# Designing a nanobody against methylated-DNA--protein-cysteine methyltransferase

The target is methylated-DNA--protein-cysteine methyltransferase from Candidatus Dojkabacteria.

Target sequence: MSTASDAVFRSLRLVPKGRVVTYGQLASASGIKSARAVGRILHNNPNIETNPCHRVVFADGSLSESFAFGGFEAQYELLRSEGVFFSKNKVDLKISGYHFREVDGSPLS

Starting nanobody, numbered sequentially along its chain: DVQLVESGGGLVQPGGSLRLSCAASESIADILALAWYRQGPGEQRELVAVILPNGFQSYADSVKGRFTISRDNAKNMVYLLMSNLRPEDTAVYYCNRGRERPWGQGTQVTVSS

Predicted structure:
């Protein structure tokens, strides 16, 4: 794995069951400039158990048709079973969104 | 660490059926995604089917309607029932809990007249 991949997966492991982050949030938390680069890294995720890539969604809360472990329907079922709240097939980020913390424990914007 | 061992491959005629088995060394009840992958000659390994703990199943377009994944948590088994087999289904089939390395040995399926 690349250094960028390691950073992305480290940040991803912080996202708890029942919460989600966006590709942009994950990119920012990982020091990666591009949400597209994060998407490529997640597509090559070796282990969903260790690295919960299903908890990463688009900025509007929509899910990925190309989700590596079974596409949209698999991602939806994984998130629903974890208690993630949906409105019209999109994750409600106000209810189910997660905010990474700064080194001092404050939320990342 | 869960060890996953594939079996049940073989030579089968087009239109035939075959059932692959995947034996786990430990409980699979809480594994989020159990899947079958395959790699044909000169091809990249591709996802074939996935099953979630709640029984949800998803399939690659190339096998929809012909293949069925199932799990038996009591026996720690995952199965792939393959029906109406075609020559393009020829591949080594792998069972995995993601894409975790190392991969098992796999089980060879050859569809040939």
């Amino acid at each position: 794995m690349s250094t960028a991949s390691d950073a992305v997966f480290r940040s991803l492991r912080l996202v708890p069951k029942g919460r989600v982050v966006t590709y942009g949030q994950l990119a920012s938390a990982s020091g990666i400039k591009s949400a597209r680069a994060v998407g490529r890294i997640l597509h090559n995720n070796p282990n969903i158990e260790t690295n919960p890539c299903h908890r990463v969604v688009f900025a509007d809360g929509s899910l990925s048709e190309s989700f590596a472990f079974g596409g949209f329907e698999a991602q939806y079922e994984l998130l629903r079973s974890e208690g993630v709240f949906f409105s019209k097939n999109k994750v409600d980020l106000k209810i189910s969104g997660y905010h990474f913390r700064e080194v001092d424990g404050s939320p990342l914007s | 660490d869960v060890q996953l061992v594939e079996s049940g491959g073989g030579l089968v005629q087009p239109g035939g059926s075959l059932r692959l088995s995947c034996a786990a060394s430990e409980s699979i009840a809480d594994i989020l995604a159990l899947a079958w992958y395959r790699q044909g000659p000169g091809e990249q390994r591709e996802l074939v089917a996935v099953i979630l703990p709640n029984g949800f199943q998803s399939y690659a377009d190339s096998v929809k309607g012909r293949f069925t994944i199932s799990r038996d948590n009591a026996k720690n088994m995952v199965y792939l029932l393959m029906s109406n087999l075609r020559p393009e289904d020829t591949a080594v089939y792998y069972c995995n809990r993601g894409r975790e390395r190392p991969w098992g040995q796999g089980t060879q399926v050859t569809v040939s007249s």

All structures and binding outcomes here are computed predictions, not measurements.

## Trial 1: p.Leu52Gln, p.Arg97Asn and p.Arg99Lys

Problem: The starting design is the first parent, the best design so far, and has no reliable pose. What happens when CDR2 gains an amide and CDR3 gives up two arginines?

Solution: The modelled interaction gets weaker. The pose stays uncertain, and no mutation can be singled out.

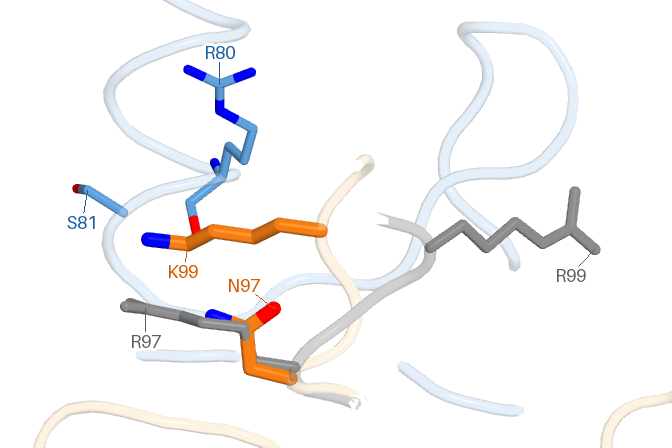
p.Arg99Lys and p.Arg97Asn near target Arg80 and Ser81, with the old binder laid onto the new pose, old side chains gray, new ones orange and target residues blue. Dashes in these pictures mark polar contacts in a single prediction; the text counts only contacts that most of the models share.

## Trial 2: p.Arg99Leu

Problem: Binder Arg99 has no dependable contacts. Does a hydrophobic leucine suit this CDR3 position?

Solution: Leucine weakens the modelled interaction. Without a settled pose, contacts offer no explanation.

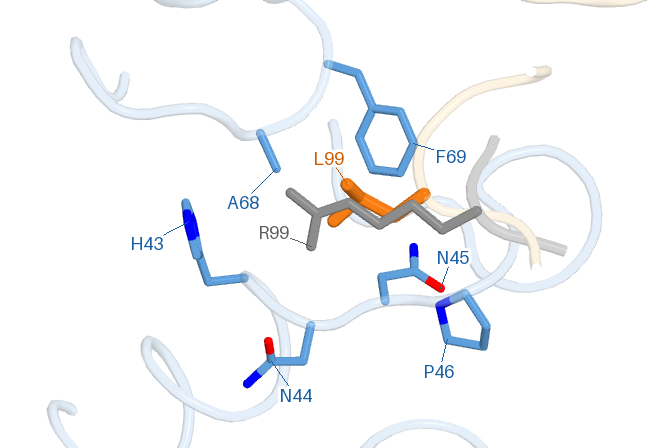
p.Arg99Leu with target His43 to Pro46, Ala68 and Phe69.

## Trial 3: p.Phe56Lys

Problem: The partners of binder Phe56, in CDR2, are unknown. What if its ring becomes a flexible, positive chain?

Solution: The modelled interaction gets weaker, and the binder's placement remains unclear.

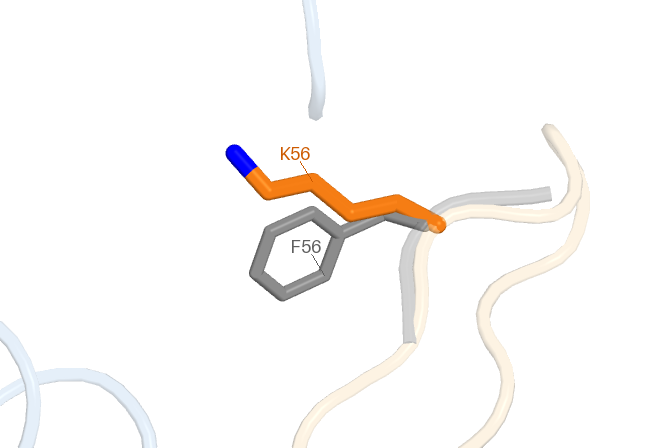
p.Phe56Lys, with the old binder laid onto the new pose and no target residue close enough to draw.

## Trial 4: p.Arg99Tyr

Problem: Can tyrosine, aromatic but able to hydrogen-bond, stand in for the binder's unplaced Arg99?

Solution: The modelled interaction is about the same, still without a trustworthy pose. The parent keeps arginine.

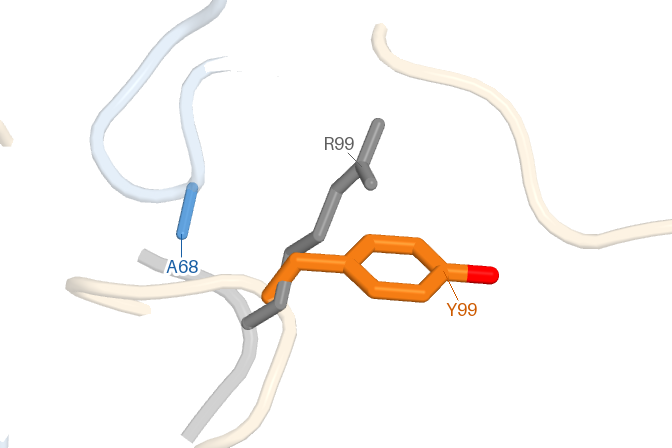
p.Arg99Tyr near target Ala68, with the old binder laid onto the new pose.

## Trial 5: p.Phe56Thr

Problem: Binder Phe56 has no established contacts. How does a small, polar threonine compare?

Solution: With threonine, the modelled interaction weakens. The ring may matter, but no reliable pose shows how.

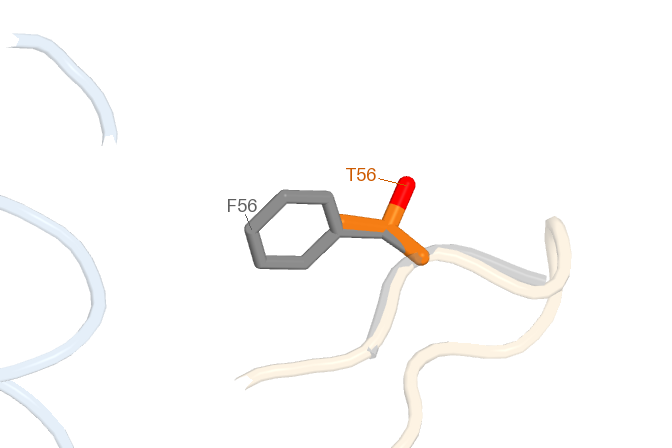
p.Phe56Thr, with the old binder laid onto the new pose and no target residue close enough to draw.

## Trial 6: p.Val50Ile

Problem: Binder Val50, in CDR2, has no known partner. What does one more carbon do?

Solution: It makes the modelled interaction weaker. The docking is too uncertain to say why.

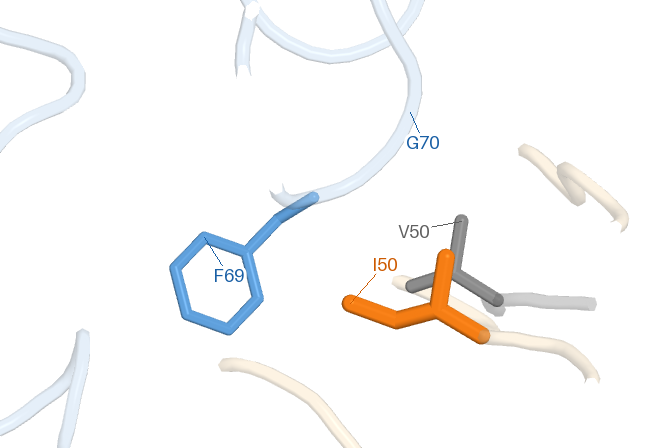
p.Val50Ile with target Phe69 and Gly70.

## Trial 7: p.Ala33Leu

Problem: Binder Ala33, in CDR1, has no defined contacts. What follows when its methyl group grows into a leucine side chain?

Solution: The modelled interaction gets much stronger, and this design becomes the parent. A credible pose appears, with Leu33 against target loop residues Ile48 and Phe69. Leucine probably reaches a hydrophobic patch that alanine is too short to cover, anchoring the binder.

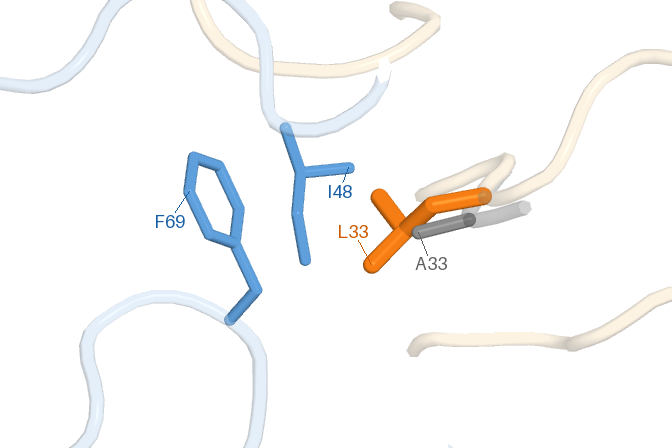
p.Ala33Leu with target Ile48 and Phe69.

## Trial 8: p.Ser58Thr

Problem: Binder Ser58, in CDR2, hydrogen-bonds to the backbone of target Gly70. Does an added methyl group matter?

Solution: The modelled interaction barely changes, and serine stays. Thr58 rests against Gly70 without the hydrogen bond, while binder Leu33 loses target Ile48 and binder Phe56 loses target Ala74. These contacts seem dispensable, or the new packing offsets them.

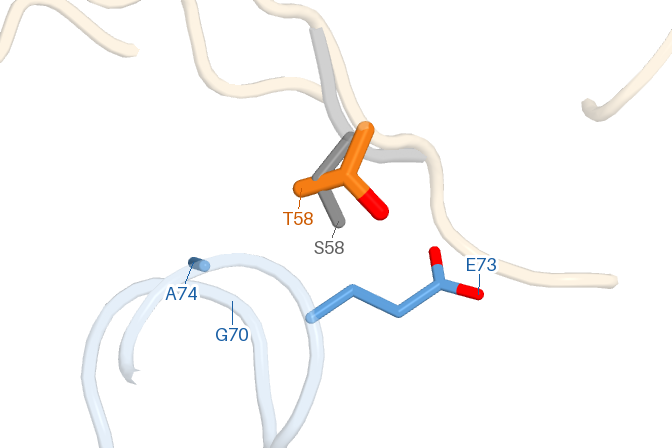
p.Ser58Thr with target Gly70, Glu73 and Ala74.

## Trial 9: p.Arg97Ser

Problem: Binder Arg97, in CDR3, forms a salt bridge with target loop residue Glu49. Can a short, neutral serine serve?

Solution: The modelled interaction becomes far weaker, and the pose is no longer reliable. Serine lacks both the reach and the charge to pair with Glu49, which likely explains the loss.

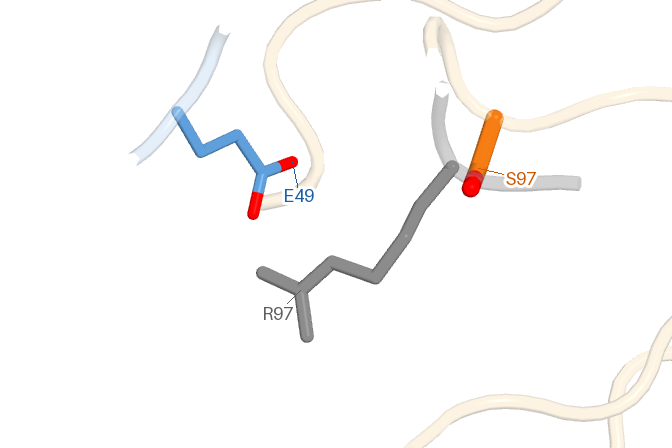
p.Arg97Ser with target Glu49.

## Trial 10: p.Ile31Val, p.Leu52Val and p.Arg99Asn

Problem: Binder Ile31, in CDR1, grazes target Glu49, and binder Leu52 lies against target helix residues Glu77 and Leu78. Binder Arg99 hydrogen-bonds to the backbones of target His43 and Ala68, and meets target Pro46 through packing and a backbone-to-backbone bond. What does shortening all three do?

Solution: The modelled interaction gets weaker. Val31 still grazes Glu49, Val52 keeps only Leu78, and Asn99 bonds to the target's Asn45 backbone and packs against its Phe69. Binder Leu32 shifts its packing from target Glu49 to Ile48, and the Arg97 salt bridge disappears. That loss may contribute, but the mutations cannot be judged separately.

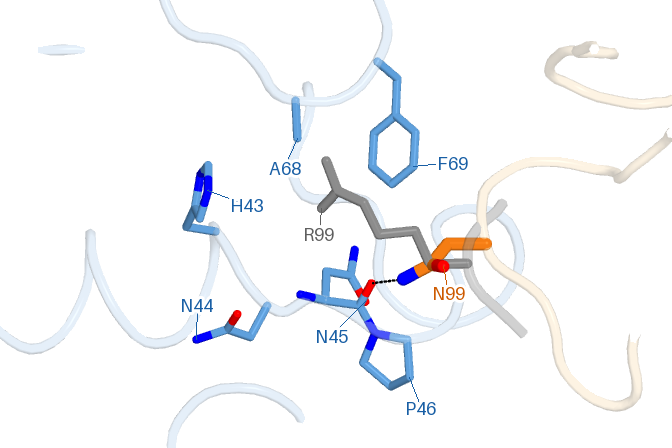
p.Arg99Asn with target His43 to Pro46, Ala68 and Phe69.

## Trial 11: p.Leu32Ala, p.Ser58Arg and p.Arg99Tyr

Problem: Binder Leu32, in CDR1, packs against target Glu49 and Leu78, and its backbone bonds to Glu49. Binder Ser58 holds target Gly70, and binder Arg99 holds target His43, Pro46 and Ala68. How do these three replacements fare together?

Solution: The result is a much weaker modelled interaction with no settled pose. Lost leucine packing or crowding by the larger newcomers could be responsible.

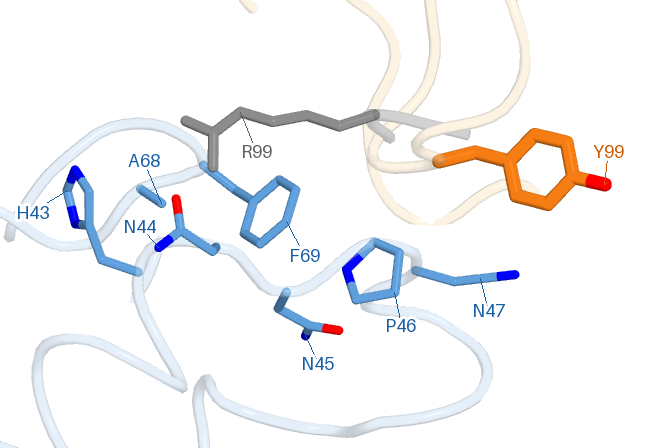
p.Arg99Tyr with target His43 to Asn47, Ala68 and Phe69.

## Trial 12: p.Arg97Thr

Problem: Binder Arg97 pairs with target Glu49. What happens with a branched, neutral threonine?

Solution: The modelled interaction weakens sharply. Thr97 finds no lasting partner, and binder framework residue Leu47 leaves target Phe69, among other losses. New contacts, including a salt bridge from binder Lys64 to target Glu73, do not compensate. As with serine, the missing charge pair at Glu49 is the likely cause.

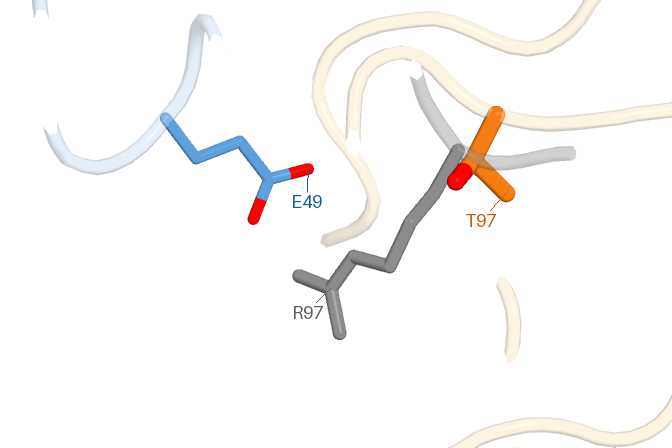
p.Arg97Thr with target Glu49.

## Trial 13: p.Val50Tyr

Problem: Binder Val50 only brushes target Phe69. What would a large aromatic ring do here?

Solution: Tyrosine makes the modelled interaction far weaker and the pose uncertain. Isoleucine also lost ground on the earlier parent, suggesting little room for anything larger than valine.

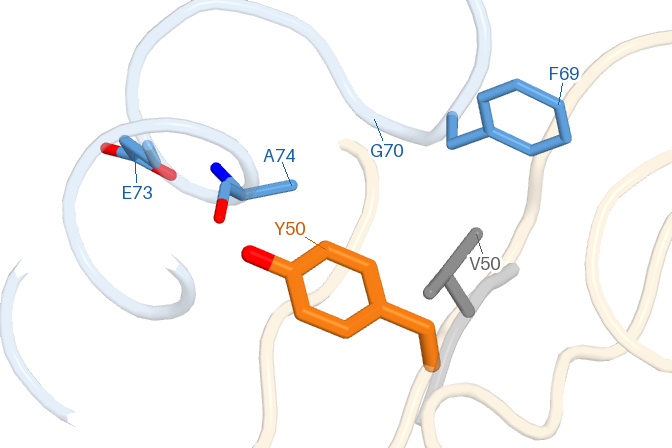
p.Val50Tyr with target Phe69, Gly70, Glu73 and Ala74.

## Trial 14: p.Phe56Trp

Problem: Binder Phe56 lies along the target helix at Glu73, Ala74 and Glu77. How does a larger ring compare?

Solution: The modelled interaction gets much weaker. Trp56 touches the same residues, but the binder's Leu47 loses target Phe69, its Leu33 yields target Ile48 to Leu32, and its Ser58 releases target Gly70. The bulkier ring may nudge the binder out of its fit.

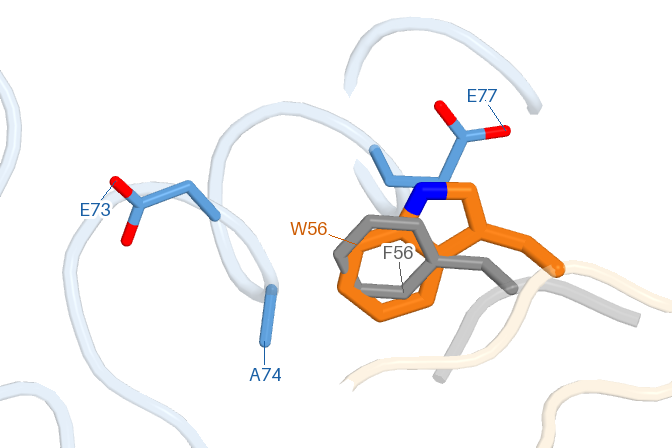
p.Phe56Trp with target Glu73, Ala74 and Glu77.

## Trial 15: p.Phe56Tyr, p.Arg97Phe and p.Gly98Leu

Problem: Binder Phe56 covers the target helix, binder Arg97 pairs with target Glu49, and binder Gly98, in CDR3, skims target Pro46 and Phe69. What comes of an added hydroxyl and two hydrophobic replacements?

Solution: A far weaker modelled interaction results, with no dependable pose. Removing Arg97 could suffice, judging by its single mutations, so the other two changes remain unresolved.

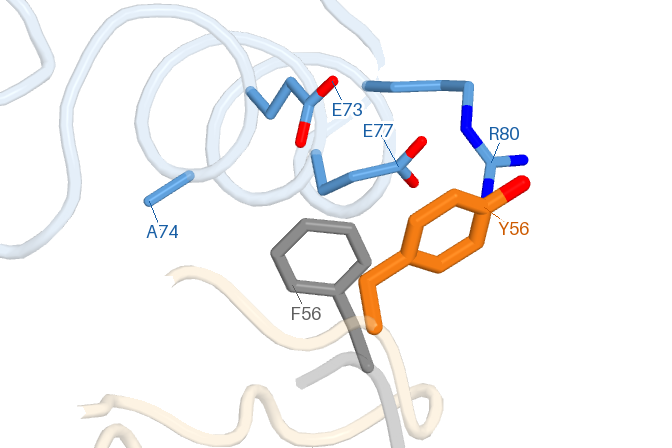
p.Phe56Tyr with target Glu73, Ala74, Glu77 and Arg80.

## Trial 16: p.Phe56His

Problem: Can a smaller, polar ring take over binder Phe56's packing against target Glu73, Ala74 and Glu77?

Solution: Histidine leaves the modelled interaction much weaker and the binder without a clear placement. Together with lysine, threonine and tryptophan, it suggests that this site needs a nonpolar ring of phenylalanine's size, despite the neighboring acids.

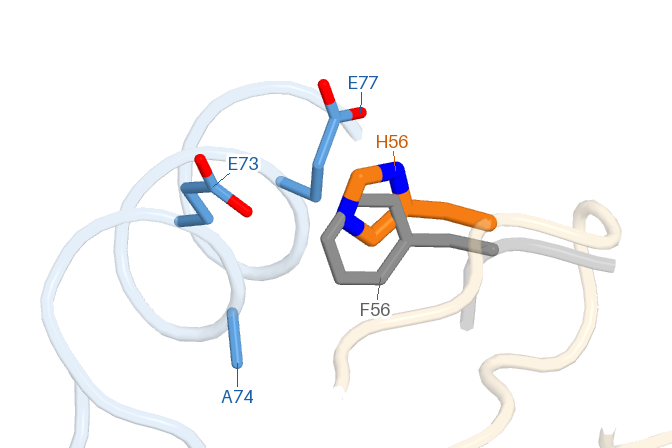
p.Phe56His with target Glu73, Ala74 and Glu77.

## Trial 17: p.Arg99Gln

Problem: Binder Arg99 bonds to the backbones of target His43, Pro46 and Ala68, and packs against Pro46. What does a shorter, neutral glutamine do?

Solution: The modelled interaction gets stronger, and the mutation joins Leu33 in the new parent. Gln99 keeps the His43 and Pro46 contacts, exchanges the Ala68 bond for one to the target's Asn45 backbone, and packs against Asn45 and target Phe69. Binder Glu100 gains packing on Pro46. An amide can both donate and accept hydrogen bonds, and at this length it probably fits the loop more snugly.

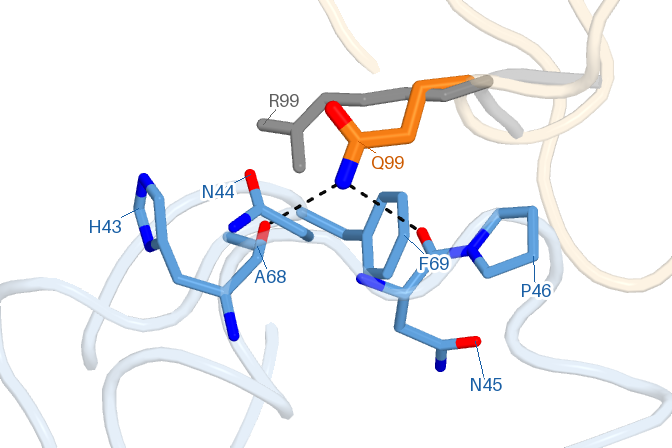
p.Arg99Gln with target His43 to Pro46, Ala68 and Phe69.

## Trial 18: p.Pro53Glu, p.Asn54Ser and p.Glu100Gln

Problem: In CDR2, binder Pro53 has no persistent contact, and Asn54 hydrogen-bonds to target Glu77. In CDR3, Glu100 packs against target Pro46 and Asn47, bonding to the former's backbone and to the latter. What is the combined effect?

Solution: Together they strengthen the modelled interaction, and all three enter the parent. Glu53 has no steady partner, Ser54 keeps the Glu77 bond, and Gln100 retains Asn47. Both Gln99 and Gln100 let go of Pro46. The contacts do not explain the gain, and no single mutation can be credited.

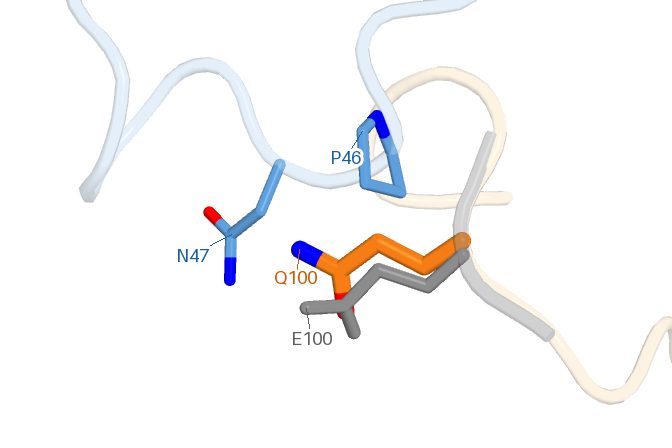
p.Glu100Gln with target Pro46 and Asn47.

## Trial 19: p.Ile31Phe, p.Phe56Asn and p.Ser58Leu

Problem: Binder Ile31 grazes target Glu49, binder Phe56 now rests on target Glu73 and Glu77, and binder Ser58 bonds to target Gly70. What if hydrophobic bulk moves from position 56 to positions 31 and 58?

Solution: The modelled interaction gets far weaker, so the parent stands. Phe31 only grazes Glu49, Asn56 hardly reaches Glu77, and Leu58 packs against target Glu73 and Ala74. The binder's Leu47 loses target Phe69, its Ser54 loses Glu77, and its Gln99 loses target His43. Removing Phe56 is a plausible cause, though it is not isolated here.

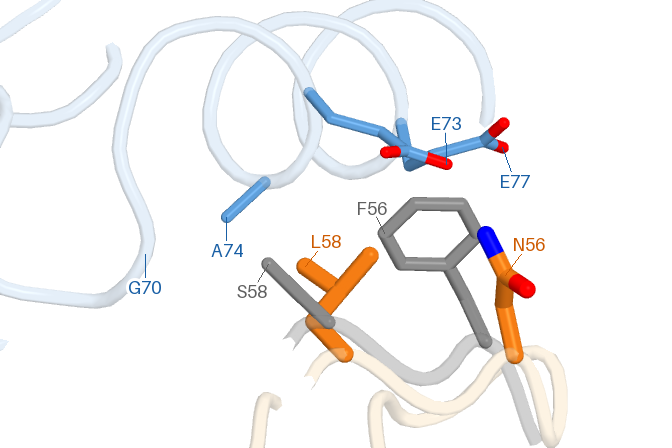
p.Phe56Asn and p.Ser58Leu with target Gly70, Glu73, Ala74 and Glu77.

## The resulting design

The best design comes from trial 18 and carries p.Ala33Leu, p.Pro53Glu, p.Asn54Ser, p.Arg99Gln and p.Glu100Gln. Its modelled interaction is far stronger than the starting design's, and its interface is predicted with confidence.

Final sequence: DVQLVESGGGLVQPGGSLRLSCAASESIADILLLAWYRQGPGEQRELVAVILESGFQSYADSVKGRFTISRDNAKNMVYLLMSNLRPEDTAVYYCNRGQQRPWGQGTQVTVSS

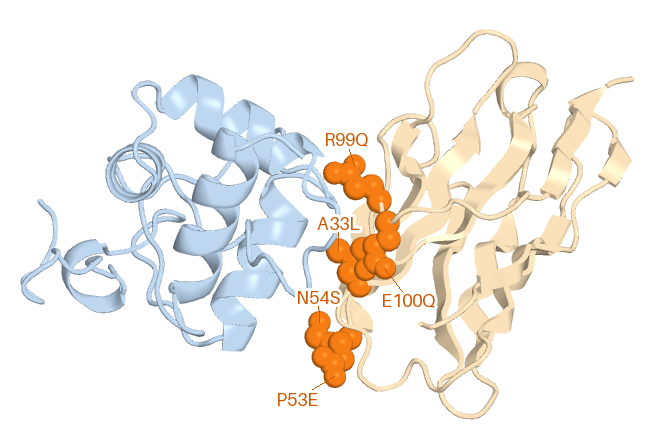
The whole final complex, with the target pale blue, the binder pale orange and side chains that differ from the start as orange spheres.

## What this target wants from a binder

The predictions favor hydrophobic cover for target Phe69, supplied by binder Leu33 and Leu47, and a long, positive Arg97 opposite target Glu49. Along the target helix, they favor binder Phe56 against Glu73 and Glu77. Binder Leu32 and Leu52 add packing on target Leu78, although neither is tested alone.

At the polar edge, the predictions favor a neutral amide, binder Gln99, reaching the backbones of target His43 and Asn45. Binder Gln100, Ser54 and Ser58 supply hydrogen bonds to target Asn47, Glu77 and Gly70, respectively, with less evidence that each is needed.

The changes to avoid, by these predictions, are shrinking binder position 33 back to alanine, putting short neutral residues at 97, enlarging Val50, and replacing Phe56 with a polar side chain or a bulkier ring.